Interviewer: The target is a DUF2511 domain-containing protein from Streptomyces: MRTTTPGAAVAAALLLALTTTACTEEEPENEPLPVSSRDFPDGQWPFTVDAGNLTCEEVSVGTALLLEVGGTTYVLNGPATILAEEMGWERMHLIWADDPADSRNKIPTTAVENYAKEHC

The starting nanobody, numbered sequentially along the chain, is: QVQLQESGGGLVQAGGSLTLSCAVSGLTFSPVGMGWFRQAPGKEREFVAAITWRRGTTYYTDSVKGRFTISRDNAKNTVFLQMNSLKPEDTAVYYCAAIISIRRSSYVEESSYKYWGQGTQVTVSS

In silico complex, binder last:
């Protein structure tokens, strides 16, 4: 005839429902990737520098692709270019090589972009 | 020039509540995430809470879980910290901070945060 519902038990269950989940914090494959002209077929390395460290960083507009050469970071794609001024990254044109078959054109960055996709 | 402006700090009795807010100006694009850190007198600055901008995933230090809630308003580039059941141990200068570019998904680490506010004092009296 009488039903007792302990309101405290319901509230306690709700309070125990969630602590925030901590995601795994370690991703070993986020280290800079050394790259050089020797990693690419002849004519497919697009830079006037011989080597650098390739990195990929998440930004609000996508994945920024970057090449570190010495103490300078160069942008390699649209998302990186958009943030270059804020981040102090340099424009790719400073290191973008002319196509030796046609000096009016630059060597396409396609090979480096494809390489990044496999390792980012 | 990117600026982060905290507001809502002050003096409150133990068991009370405060809401901190932090507005970001001068940023052409949304942050990747935002967080709150605090520094008590004589202590190192410590992580309090963070929220990812796109998905709204939240992170909290253990001592504030269940008492503090972080939220954001993406349209206004504003992050909030609702602090309930405040204790004297919560007394600190609270800093908001923003992540613009992240190589690792490590929202609890100070080194992930590029821009910082000047801080707002929260004092919890017993």
């Amino acid at each position: 005839m009488r039903t007792t519902t302990p309101g405290a038990a319901v509230a306690a269950a709700l309070l125990l429902a969630l602590t925030t989940t901590a995601c795994t914090e370690e991703e070993p494959e986020n280290e800079p990737l050394p790259v050089s002209s020797r990693d690419f077929p002849d004519g497919q390395w697009p830079f006037t520098v011989d080597a650098g460290n390739l990195t990929c960083e998440e930004v609000s507009v996508g994945t920024a692709l970057l090449l570190e050469v010495g103490g300078t970071t160069y942008v390699l794609n649209g998302p990186a270019t958009i943030l270059a001024e804020e981040m102090g990254w340099e424009r790719m044109h400073l290191i973008w090589a002319d196509d030796p078959a046609d000096s009016r054109n630059k060597i396409p960055t396609t090979a480096v972009e494809n390489y990044a996709k496999e390792h980012c | 020039q990117v600026q982060l402006q905290e507001s809502g700090g002050g003096l409150v009795q133990a068991g009370g509540s405060l809401t901190l807010s932090c507005a970001v100006s001068g940023l052409t694009f949304s942050p990747v995430g935002m967080g709150w850190f605090r520094q008590a007198p004589g202590k190192e600055r410590e992580f309090v809470a963070a929220i990812t901008w796109r998905r709204g995933t939240t992170y909290y230090t253990d001592s504030v879980k269940g008492r503090f809630t972080i939220s954001r308003d993406n349209a206004k580039n504003t992050v909030f910290l609702q602090m309930n059941s405040l204790k004297p141990e919560d007394t600190a200068v609270y800093y908001c901070a923003a992540i613009i570019s992240i190589r690792r998904s490590s929202y609890v680490e100070e080194s992930s945060y590029k821009y910082w506010g000047q801080g707002t004092q929260v004092t919890v009296s017993s």

Designer: Every structure and binding outcome here is a prediction from modelled complexes, not a measurement.

Interviewer: The first step is S101A, in the binder's CDR3. What does it do?

Designer: The serine hydrogen-bonds to target E57. The substitution is predicted to stabilize the complex, giving us a new parent. Alanine rests against target E57 and W89, while binder R103 loses a backbone hydrogen bond to target N30. A small nonpolar group probably suits the spot beside the tryptophan better than a hydroxyl.

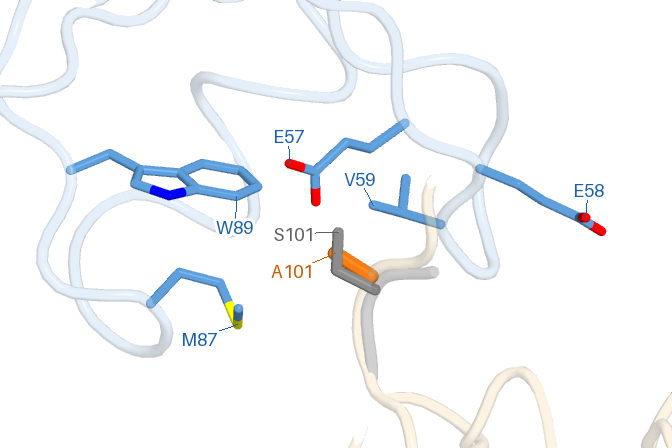
S101A near target E57 and W89, with the old side chain gray, the new one orange and target residues blue. These views use one predicted model apiece and draw its polar contacts as dashes; the text goes by what most predictions agree on, which may be fewer bonds.

Interviewer: What about R103L/Y115D, both in CDR3?

Designer: R103 forms a salt bridge with target E57 and touches N30 and T55, while Y115 lies against target E86 and hydrogen-bonds to it. The modelled interface deteriorates sharply, so the parent stays. No reliable binding pose emerges. Removing a positive charge and adding a negative one may be costly against this acidic surface, though I can't divide the blame.

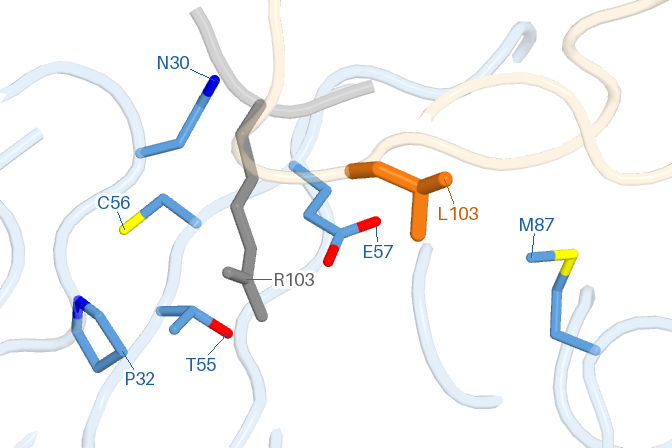
R103L overlaid on the parent's pose, near target N30, T55 and E57.

Interviewer: And K114A, in the same loop?

Designer: The lysine leans on target M87. This variant is predicted to bind much more weakly and is dropped. It has no dependable placement on the target. Alanine presumably lacks the reach to cover the methionine, and the lost charge may matter too.

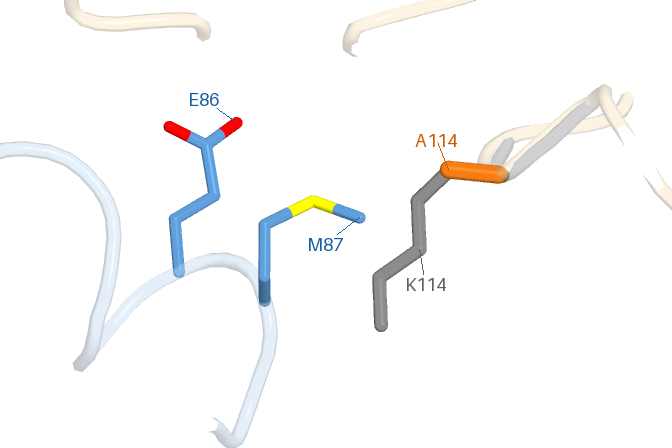
K114A overlaid on the parent's pose, beside target E86 and M87.

Interviewer: How does R103W/K114I fare?

Designer: It replaces the arginine paired with target E57 and the lysine on M87. The pair is predicted to be strongly deleterious, and we keep the parent. The binding geometry becomes uncertain. Hydrophobic bulk apparently cannot stand in for these two flexible, positive side chains together.

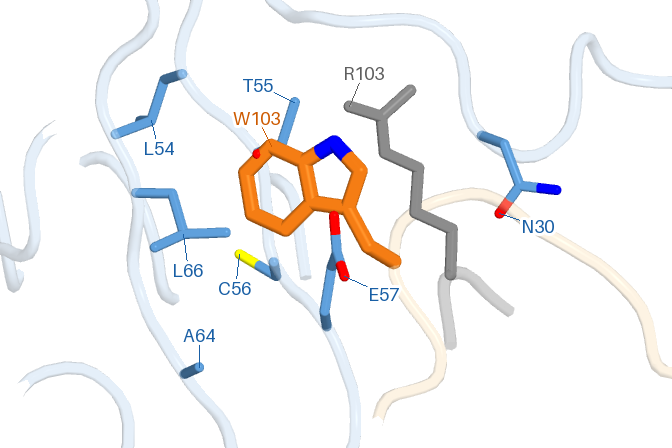
R103W overlaid on the parent's pose, near target N30, T55 and E57.

Interviewer: Next is S105D, also in CDR3.

Designer: The serine only grazes target E29. The modelled interface improves, and S101A/S105D becomes the parent. Binder R103 gains contact with target P32, but the aspartate sits near target E58, where like charges should repel. Its contacts don't explain the gain; an effect on loop shape is one possibility.

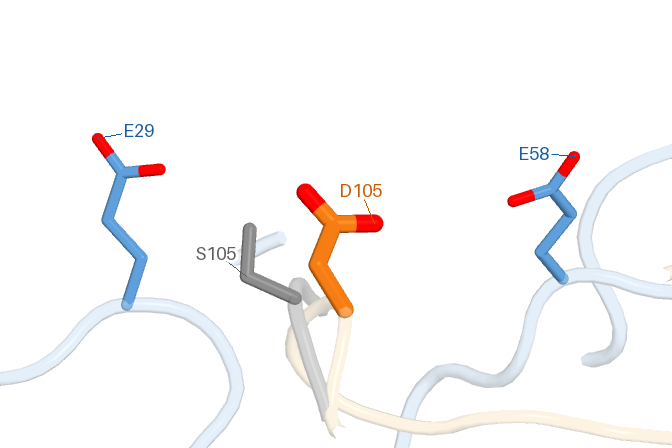
S105D with target E29 and E58.

Interviewer: What happens with A101L/I102V?

Designer: A101 sits against target E57 and W89, and the backbone of neighboring I102 hydrogen-bonds to that of target E58. The substitutions are predicted to destabilize the complex severely, so neither is kept. No convincing pose remains. Leucine may crowd the alanine's spot, although the valine could also contribute.

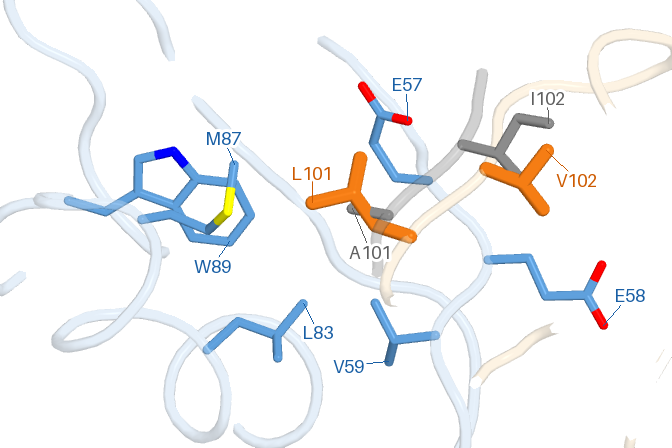
A101L/I102V near target E57, E58 and W89.

Interviewer: And Y115V by itself?

Designer: The tyrosine provides packing and a hydrogen bond to target E86. Predicted binding is far weaker, and the parent stands. The variant cannot be placed with confidence. Valine is short and has no hydroxyl, so it probably supplies neither interaction.

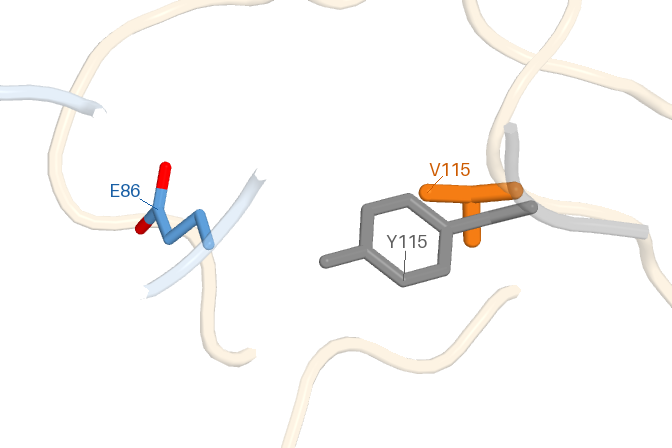
Y115V beside target E86.

Interviewer: What does F29H/I102N do?

Designer: F29, in CDR1, nestles against target V61, I82 and L83, and I102 makes the backbone link to E58. The pair is predicted to be deleterious and is set aside. Histidine keeps I82 and L83 but loses V61, asparagine preserves the backbone bond, and binder I100 picks up target L83. Both substitutions make hydrophobic positions more polar, and either could be responsible.

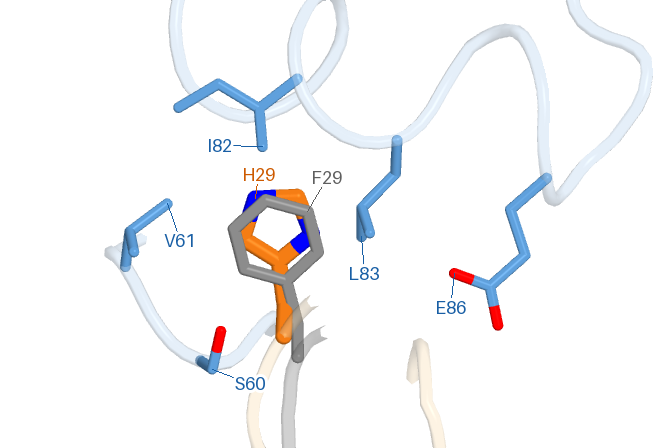
F29H near target V61, I82 and L83.

Interviewer: Then comes I102L/S106G, within CDR3.

Designer: I102 pairs with the target's E58 backbone, while S106 has no lasting target contact. This variant is predicted to bind more weakly, leaving the parent unchanged. The backbone bond survives, glycine makes no steady contact, and binder R103 regains its backbone bond to target N30. The contacts don't account for the decline. Losing isoleucine's branching near the backbone, or adding glycine, might loosen the loop.

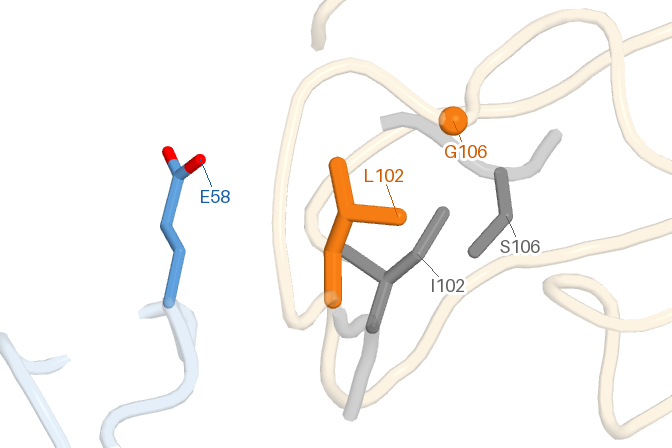
I102L/S106G with target E58.

Interviewer: How about I102P/D105S?

Designer: I102 has its backbone bond to target E58, and D105 lies near that same glutamate. The modelled interface deteriorates greatly, so both are discarded. There is no trustworthy pose. Earlier parents accommodated serine at 105, which points to proline. It lacks an amide hydrogen and restricts the backbone, probably disrupting the pairing.

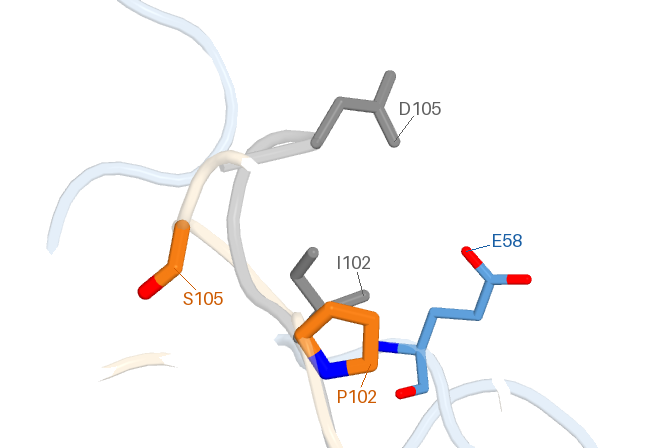
I102P/D105S overlaid on the parent's pose, beside target E58.

Interviewer: What is the effect of R104A?

Designer: This CDR3 arginine touches target N30 and forms a salt bridge with E31. The substitution is predicted to destabilize the complex greatly and is not retained. With alanine, the binder finds no well-defined position. The arginine's reach and charge likely help anchor CDR3 to this acidic target loop.

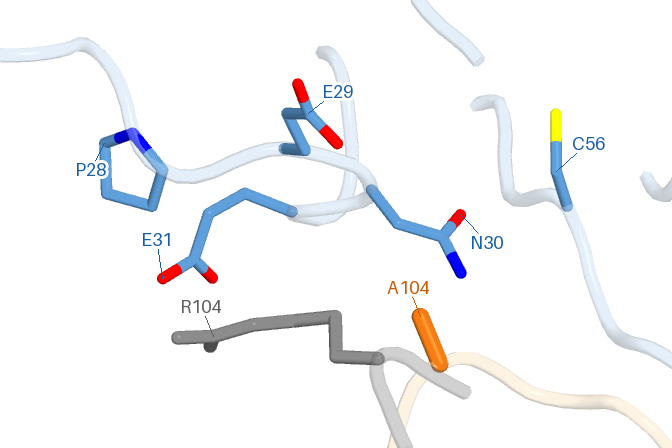
R104A overlaid on the parent's pose, near target N30 and E31.

Interviewer: And F29H/I99G?

Designer: F29 contacts target V61, I82 and L83, whereas I99 in CDR3 has no consistent target contact. The pair is predicted to be beneficial, and both substitutions join the parent. Histidine keeps only I82, and glycine still has no steady partner. Elsewhere, binder I100 meets target E86, R104 hydrogen-bonds to the target's C120 backbone, and Y107 hydrogen-bonds to target E58, while R103 leaves target T55. Glycine may let CDR3 settle differently. However, F29H also appears in the unfavorable pairing with I102N, and neither substitution is tested alone, so the credit belongs to the combination.

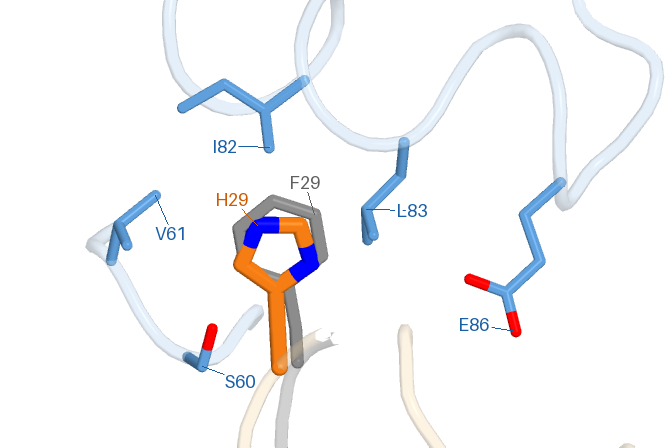
F29H near target I82, L83 and E86.

Interviewer: What about S30T, in CDR1?

Designer: The serine just brushes target S60. The change is predicted to be roughly neutral, so the parent keeps serine. Threonine makes similarly slight contact. Binder T28 gains a hydrogen bond to target E86 and H29 reaches target L83, without a clear net benefit. This peripheral position seems to tolerate either small polar residue.

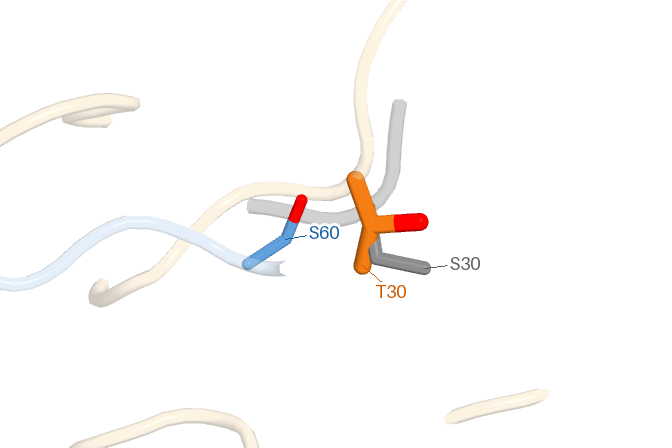
S30T beside target S60.

Interviewer: What does Y115V do in this parent?

Designer: Here the tyrosine still hydrogen-bonds to target E86. The variant is predicted to bind far more weakly and is rejected. Valine has no sustained target contact, and binder K114 loses its contact with E86. Binder H29 and I100 gain target L83, apparently without compensating. The result in two parents suggests that tyrosine's reach and hydroxyl matter.

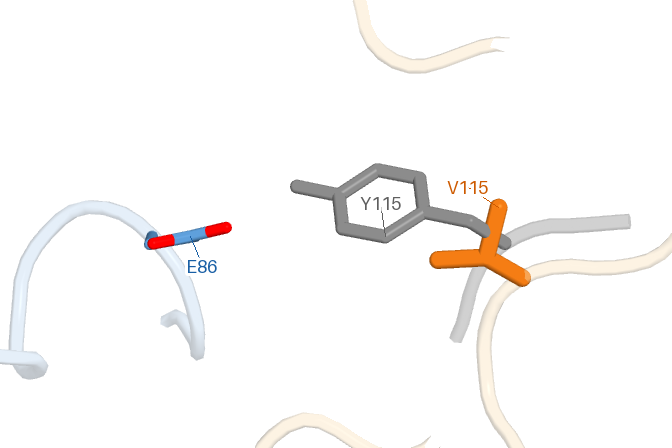
Y115V with target E86.

Interviewer: And R103G/Y107R, in CDR3?

Designer: R103 now lies along target N30, P32 and E57, and Y107 rests on target E58 and hydrogen-bonds to it. The modelled interface deteriorates, so the parent is retained. Glycine only skims target N30, C56 and E57, the new arginine forms a salt bridge with E58, and binder D105 contacts target E29. The salt bridge seemingly cannot repay the packing lost at the two positions.

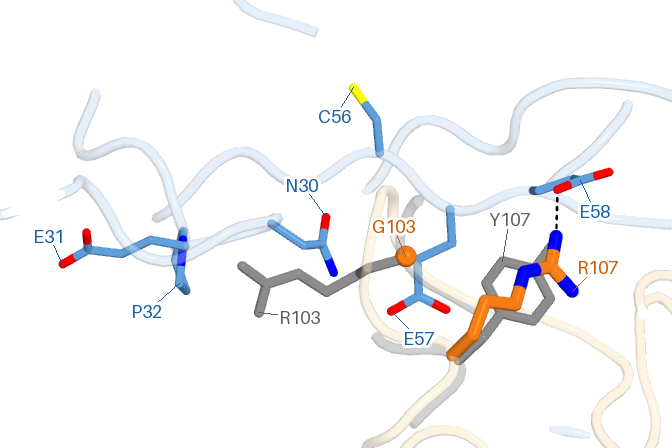
R103G/Y107R near target N30, P32, E57 and E58.

Interviewer: Which design is best overall?

Designer: F29H/I99G/S101A/S105D. It is predicted to bind much more tightly than the starting nanobody, with moderate confidence in the modelled interface.

Its sequence is: QVQLQESGGGLVQAGGSLTLSCAVSGLTHSPVGMGWFRQAPGKEREFVAAITWRRGTTYYTDSVKGRFTISRDNAKNTVFLQMNSLKPEDTAVYYCAAGIAIRRDSYVEESSYKYWGQGTQVTVSS

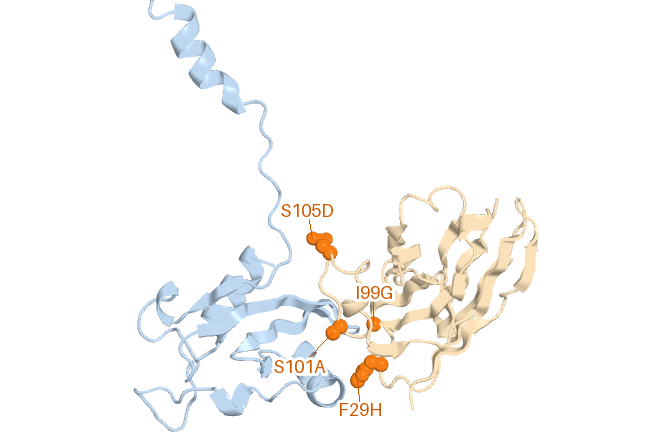
The final complex, with the target pale blue, the binder pale orange and the side chains that differ from the start as orange spheres.

Interviewer: So what does this target want from a binder?

Designer: The predictions favor a CDR3 that follows the target's E57–V59 strand, with a small nonpolar residue at binder position 101 against target W89, and isoleucine at 102 pairing its backbone with target E58. Binder V32 and Y107 also cover that strand.

On the target's helix, they favor binder I100 and K114 against E86 and M87, with Y115 hydrogen-bonding to E86. Binder H29 covers target I82, though its support comes only in combination with G99. Long, positive side chains are favored at binder positions 103, beside target N30, P32 and E57, and 104, reaching the target's C120 backbone.

The predictions argue against shortening R104, K114 or Y115 and against proline at 102. Replacing R103 or enlarging A101 also looks unfavorable, on evidence from paired substitutions only. Charge alone is a poor guide, since aspartate at binder position 105 is favored even beside a target glutamate.